Scientist: The target is the DUF3781 domain-containing protein from Loigolactobacillus backii: MLTQVTELGHCKGSEIKEYLQKKLSHISSLNSLKHEITNSVCYTLLVYNRINKKLKKAFTNHQIEDLVKACINDADSILKKGKNYYVNCSNPGISLTINANNYRVITANNLC

The starting nanobody, numbered sequentially, is: QVQLQESGGGLVQAGGSLRLSCAAAGRSISRYAMGWFRQAPGKEREFVGTMRRFDGITYYADSVKGRFIISRDNAKNTVYLQMNSLKPEDTAVYYCAAAAFSPDTTEWYKYWGQGTQVTVSS

The two are predicted to dock like this:
């Protein structure tokens, strides 16, 4: 495999390997974070109404929990800023805010 | 992207049974909530039932509850709709659909099959 990339030049094999390792490390880190948050996420009684209000929907509590799990598992990115994780998921077009210390869902917003 | 294709539709007498298949290609059905919808002539597409993505629990419209059963075969990447005790009002084009989670309205299902006709005669 690596010898087939020597057509890209003398040092290109090592550059491609480094790029792939970086990409694999990032993917592994994101997947690990998705598992961490999914296994720990929790809900206060008030957050269900807040999410429905923000999304302009009338989901049941169970539907909201399914939506949250889907967004975490399908997230394009999860960024930690301050005390929160910001979970961006282009399908179904939702952004979640989750407290990074206690994993409480704070809010959800539609992505445009 | 997942591509869905329904099959197994046809003509059946009232009281009979029929099993629809929804074969998926491109991605594993385990990544989706898998739903069934139907559309009778002159009517809007209506929810039949869905299988939730994460725990596989199924739920159904009241009109089919107890008569229809959704199942999946992950090895064949296929979802089934077993339809029992069929009635003339079950006559419709049946659609398989995939979504990230399992609401009972069409707007959340992003991927759809082309449909298969089921006709229930009296």
């Amino acid at each position: 495999m690596l010898t087939q990339v020597t057509e890209l030049g003398h040092c290109k094999g090592s550059e491609i390997k480094e790029y792939l390792q970086k990409k694999l490390s990032h993917i592994s880190s994101l997947n690990s974070l998705k598992h961490e948050i999914t296994n720990s996420v929790c809900y206060t009684l008030l957050v269900y109404n807040r999410i429905n209000k923000k999304l302009k929907k009338a989901f049941t509590n169970h539907q909201i929990e399914d939506l949250v799990k889907a967004c975490i598992n399908d997230a394009d990115s999860i960024l930690k800023k301050g005390k929160n994780y910001y979970v961006n998921c282009s399908n179904p077009g939702i952004s979640l805010t989750i407290n990074a210390n206690n994993y409480r869902v704070i809010t959800a917003n539609n992505l445009c | 992207q997942v591509q869905l294709q329904e099959s197994g539709g046809g003509l059946v007498q009232a009281g009979g049974s029929l099993r629809l298949s929804c074969a998926a290609a491109g991605r594993s059905i385990s990544r989706y909530a898998m739903g069934w919808f139907r559309q009778a002539p002159g009517k809007e597409r209506e929810f039949v039932g869905t299988m939730r993505r994460f725990d596989g629990i199924t739920y159904y419209a009241d009109s089919v509850k107890g008569r229809f059963i959704i199942s999946r075969d992950n090895a064949k990447n296929t979802v089934y709709l077993q339809m029992n005790s069929l009635k003339p009002e079950d006559t419709a084009v049946y659609y398989c659909a995939a979504a990230a989670f399992s609401p009972d309205t069409t707007e959340w299902y992003k991927y759809w099959g082309q449909g298969t006709q089921v006709t229930v005669s009296s």

Colleague: Every effect on binding here is a prediction drawn from computed structures, not a measurement.

Scientist: What does F101N, in the nanobody's CDR3, do?

Colleague: It is predicted to weaken binding sharply. Phe101 rests against the target's Phe59, Asp66 and Leu67, whereas the asparagine candidate has no reliable placement. A small polar amide is probably a poor partner for the greasy Phe59 and Leu67.

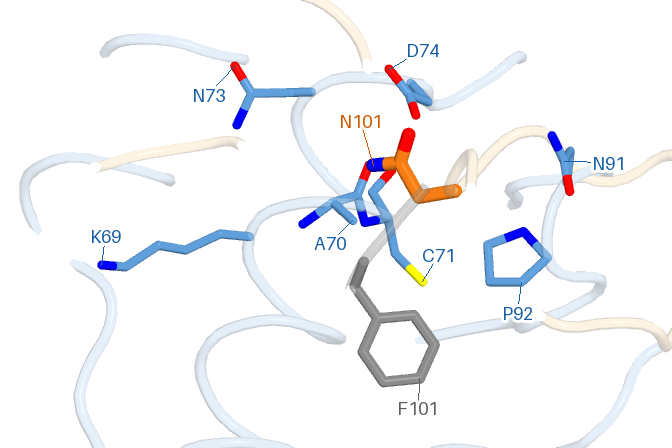
F101N laid onto the earlier pose near target Lys69, Ala70, Asn73 and Asp74, with the old side chain gray, the new one orange and target residues blue. Here and below, any dashes link polar atoms that lie close in one sampled model; the text goes by what most predictions agree on, which may be fewer bonds.

Scientist: And W108I, further along CDR3?

Colleague: Predicted binding is reduced. Trp108 lies against the target's loop residues Lys57, Phe59 and Pro92; with isoleucine, the binding arrangement is uncertain. Isoleucine is hydrophobic too, but may lack the breadth to cover that surface.

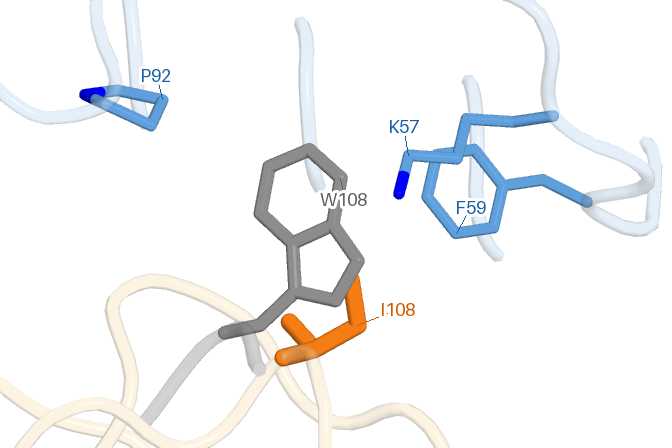
W108I with target Lys57, Phe59 and Pro92.

Scientist: What about D55P in CDR2?

Colleague: That candidate underperforms badly in silico. Asp55 has no persistent target contact to lose, yet the proline version cannot be placed with confidence. Proline restricts the backbone, so it might distort the loop carrying the binder's Arg53 and Phe54.

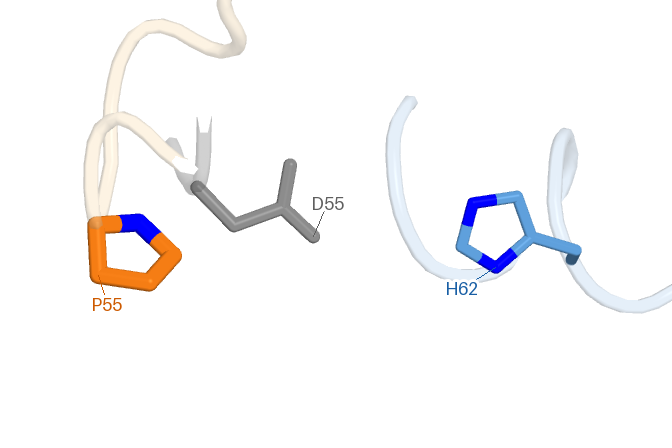
D55P with target His62.

Scientist: How does Y59D fare, on the nanobody's CDR2?

Colleague: Predicted binding is essentially unchanged, so the incumbent stays. The binder's Tyr59 only grazes target Gln63, and aspartate makes no lasting contact. The ring seems to contribute little in this design.

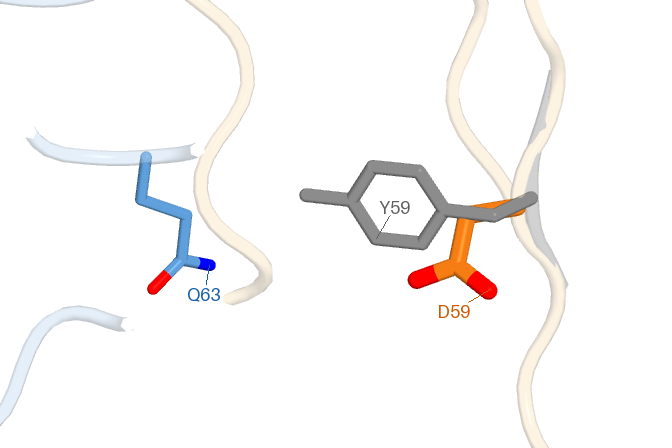
Y59D with target Gln63.

Scientist: What happens with R53S, also in CDR2?

Colleague: The swap is predicted to impair binding severely. Arg53 forms a salt bridge with Asp74 on the target's helix. Serine has neither the charge nor the reach for that, which plausibly explains why no dependable complex emerges.

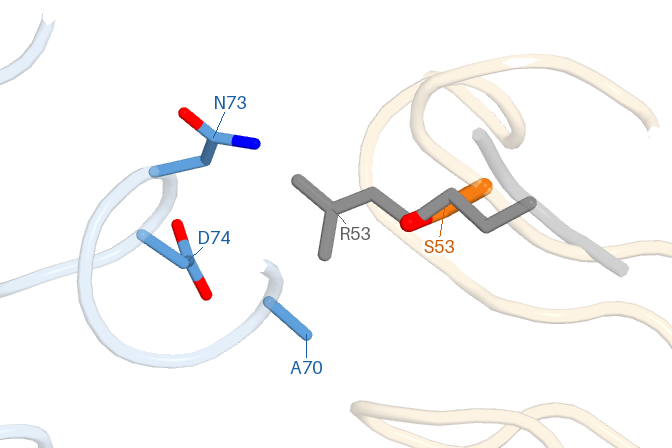
R53S with target Ala70, Asn73 and Asp74.

Scientist: And T106A in CDR3?

Colleague: It makes no real difference to predicted binding and is not kept. Neither threonine nor alanine steadily touches the target, so trimming this side chain probably leaves the interface alone.

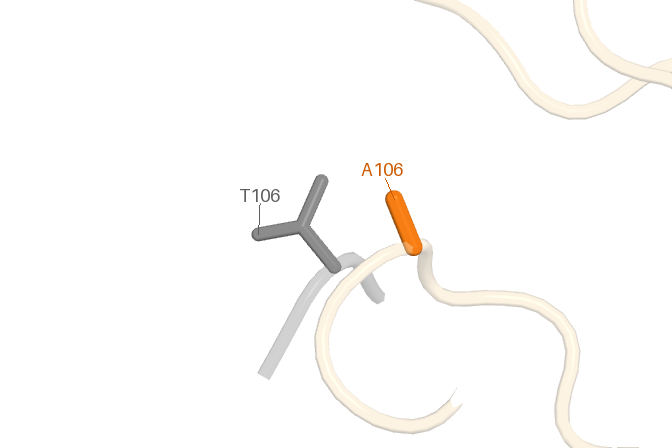
T106A, with no target residue near enough to draw.

Scientist: What does P103T do in that loop?

Colleague: It is predicted to strengthen binding, and this candidate becomes the incumbent. Proline and threonine both just brush the target's Phe59 and Gln63, so the contacts don't explain the gain. Releasing proline's backbone constraint may let CDR3 settle more comfortably.

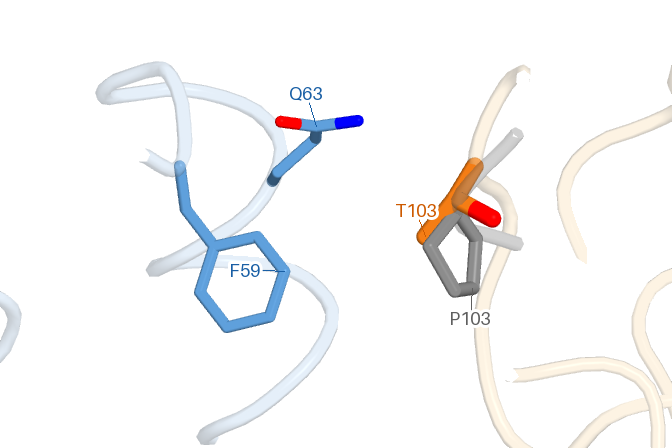
P103T with target Phe59 and Gln63.

Scientist: With Thr103 in place, what about F54I in CDR2?

Colleague: Predicted binding is greatly reduced. Phe54 sits against Lys69, Ala70 and Asn73 on the target's helix, while the isoleucine candidate finds no convincing fit. A branched side chain may be unable to mimic a flat ring lying over little Ala70.

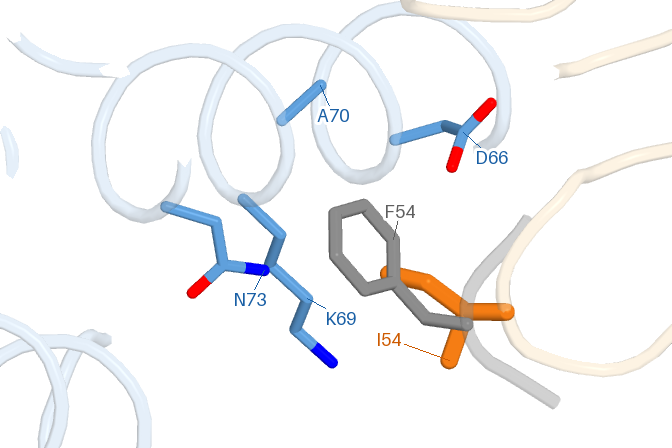
F54I with target Asp66, Lys69, Ala70 and Asn73.

Scientist: How about F101V?

Colleague: Predicted binding holds about level, and the incumbent keeps Phe101. Valine retains target Leu67 and trades Phe59 and Asp66 for Gln63. The binder's Ser102 gains a backbone hydrogen bond to Gln63, while Phe54 loses touch with target Asn73. Set beside asparagine, this suggests that nonpolar character matters more here than a ring.

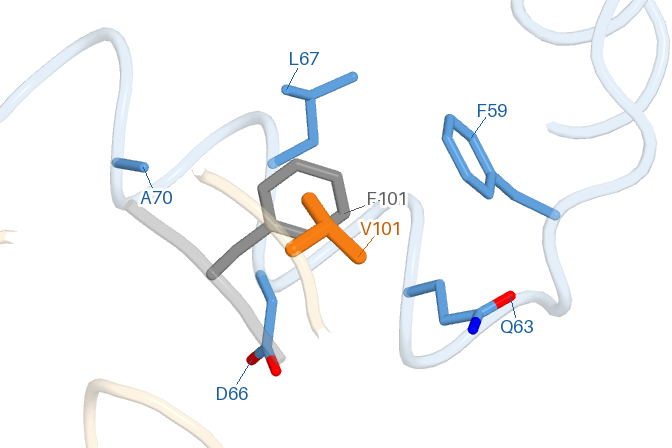
F101V with target Phe59, Gln63, Asp66, Leu67 and Ala70.

Scientist: And its neighbor, with S102D?

Colleague: That is predicted to weaken binding drastically. Ser102 lightly touches the target's Gln63 and Asp66, and the aspartate candidate has no trustworthy pose. Putting a negative charge beside Asp66 probably causes repulsion.

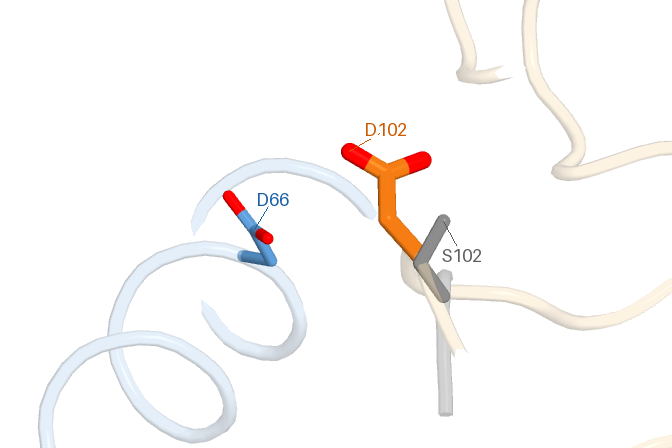
S102D with target Asp66.

Scientist: What does R52Q do in CDR2?

Colleague: It underperforms the incumbent in silico. Arg52 leans on target His62 and hydrogen-bonds to it. Glutamine bonds to the His62 backbone and rests against His62 and Asp66. The binder's Phe101 also reaches target Pro92, and Ser102 gains a backbone hydrogen bond to Asp66. Those added contacts leave the decline unexplained.

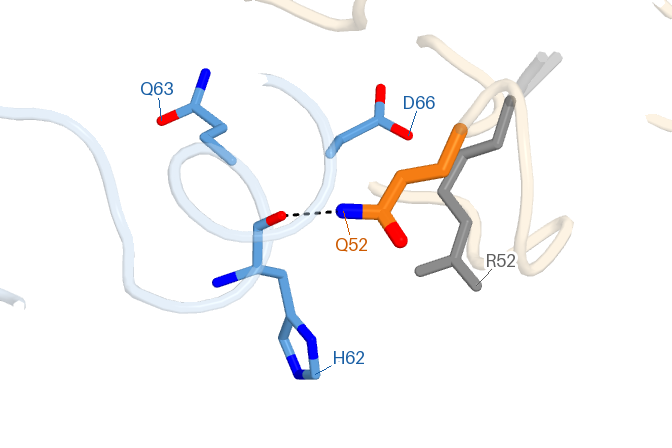
R52Q with target His62, Gln63 and Asp66.

Scientist: What about Y59R on the nanobody?

Colleague: Predicted binding is heavily reduced. Neither tyrosine nor arginine holds a steady target contact here, but the binder's Arg52 loses its hydrogen bond to His62. Since aspartate was tolerated, the trouble may be a second long, positive side chain unsettling Arg52.

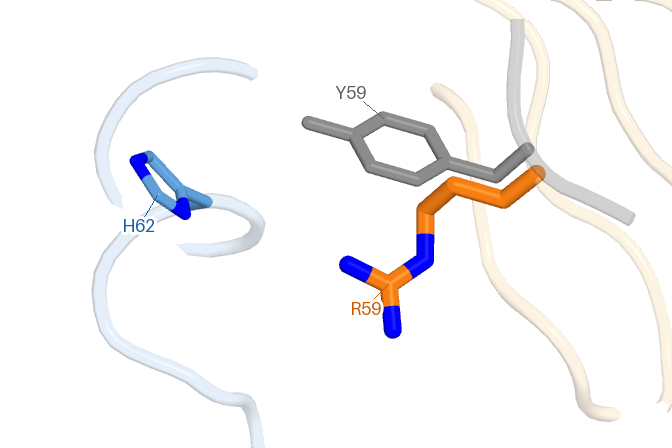
Y59R with target His62.

Scientist: And D104N in CDR3?

Colleague: The swap is predicted to impair binding. Aspartate and asparagine both merely skim target Gln63, so the contacts offer no explanation. The negative charge might help hold the loop's shape.

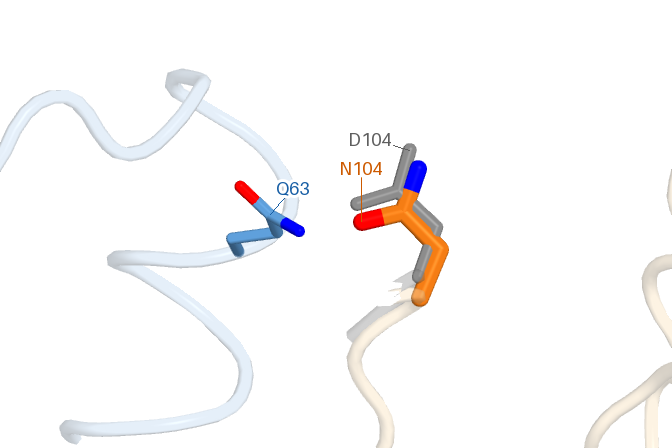
D104N with target Gln63.

Scientist: How does F54Y compare?

Colleague: It underperforms by a wide margin in silico. Phenylalanine's fit against target Lys69, Ala70 and Asn73 gives way to an uncertain complex. Tyrosine adds only a hydroxyl, which may have no room or no hydrogen-bond partner there.

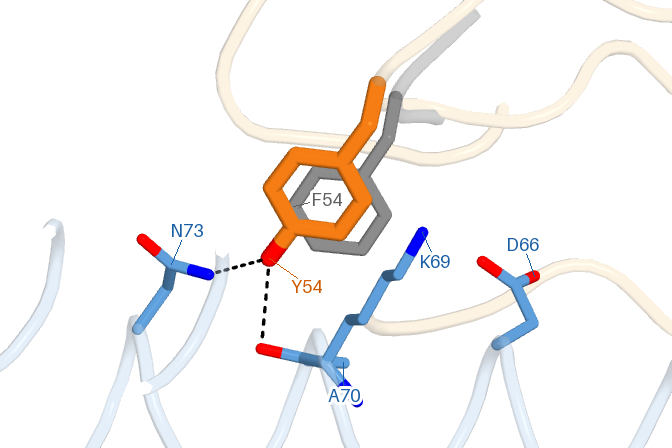
F54Y with target Asp66, Lys69, Ala70 and Asn73.

Scientist: And F54G?

Colleague: Predicted binding is much reduced, with no reliable pose. Glycine leaves no side chain to cover the target's Lys69, Ala70 and Asn73, and it may loosen CDR2 as well.

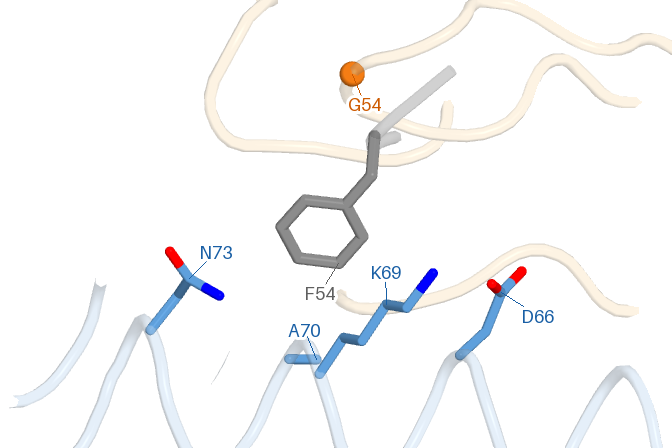
F54G laid onto the earlier pose, with target Asp66, Lys69, Ala70 and Asn73.

Scientist: What about F54M?

Colleague: Methionine is predicted to weaken binding greatly, and its placement is unresolved. Although nonpolar and similar in size, its flexible chain probably cannot reproduce the rigid face that phenylalanine presents to the target's helix.

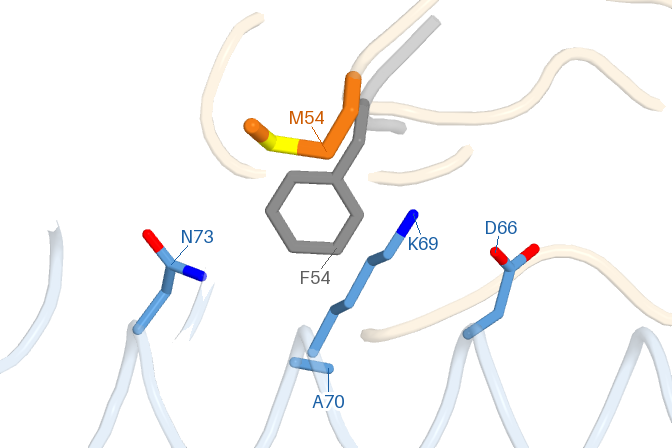
F54M laid onto the earlier pose, with target Asp66, Lys69, Ala70 and Asn73.

Scientist: What does F101W do?

Colleague: It is predicted to impair binding. Tryptophan keeps the contacts with target Phe59, Asp66 and Leu67. The binder's Ser102 gains backbone and side-chain hydrogen bonds to Asp66, while Arg52 comes to rest on Asp66 and loses its bond to His62. The larger ring may shift the interface unfavorably.

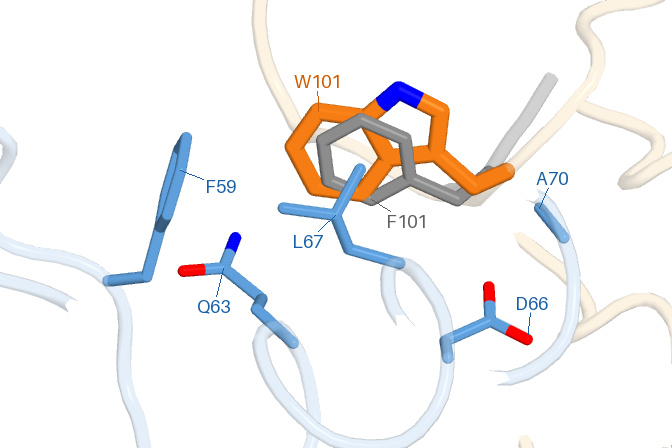
F101W with target Phe59, Gln63, Asp66, Leu67 and Ala70.

Scientist: And R52S?

Colleague: This candidate far outperforms the incumbent in silico and replaces it. Serine gives up arginine's contacts with target His62 and hydrogen-bonds to Asp66. The binder's Asp55 now hydrogen-bonds to His62, and Ile57 nestles against that histidine, although Asp55 also comes close to the like-charged Asp66. Because the longer glutamine lost ground, serine's small size probably matters, making room for its neighbors to engage.

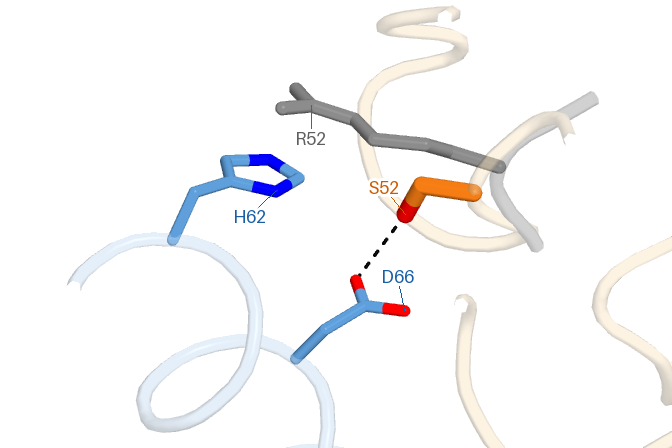
R52S with target His62 and Asp66.

Scientist: With Ser52 in place, how does F54T fare?

Colleague: Predicted binding is steeply reduced. Phe54 still lies on target Lys69, Ala70 and Asn73 in the incumbent, whereas the threonine candidate cannot be positioned reliably. A short, polar branch probably covers too little of that patch.

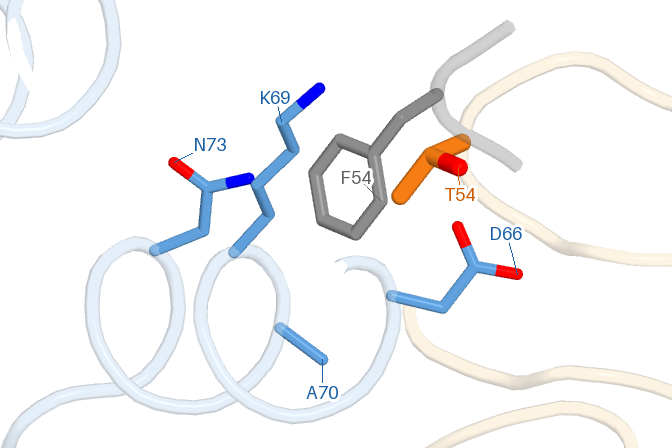
F54T with target Asp66, Lys69, Ala70 and Asn73.

Scientist: Which design comes out best overall?

Colleague: The one carrying P103T and R52S, which has a confidently modeled interface and is predicted to bind far better than the start: QVQLQESGGGLVQAGGSLRLSCAAAGRSISRYAMGWFRQAPGKEREFVGTMSRFDGITYYADSVKGRFIISRDNAKNTVYLQMNSLKPEDTAVYYCAAAAFSTDTTEWYKYWGQGTQVTVSS

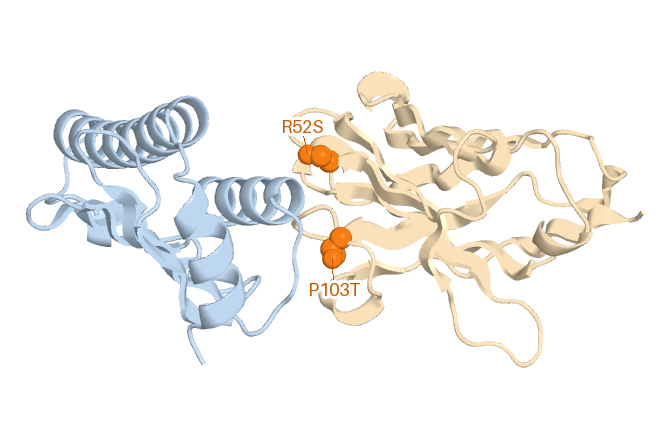
The whole final complex, with the target pale blue, the binder pale orange and side chains that differ from the start as orange spheres.

Scientist: So what does this target want from a binder?

Colleague: The predictions favor phenylalanine at binder position 54, against the target's Lys69, Ala70 and Asn73, and arginine at 53, paired with Asp74. Position 101 suits a nonpolar side chain near target Leu67, either phenylalanine or valine. Trp108 supplies a broad ring over the target's Lys57, Phe59 and Pro92, and Glu107 forms a salt bridge with Lys57, though no swap tests it.

Small hydroxyl side chains are favored around the target's Gln63 and Asp66. In the final model, the binder's Ser52 and Ser102 hydrogen-bond to Asp66, Thr103 and Tyr59 bond to Gln63, and Asp55 and Ile57 engage His62.

On the binder, the predictions argue against replacing Phe54, even with tyrosine, or shortening Arg53 or Trp108. They also disfavor asparagine or tryptophan at 101, aspartate at 102, asparagine at 104, glutamine at 52, proline at 55 and, at least alongside Arg52, arginine at 59.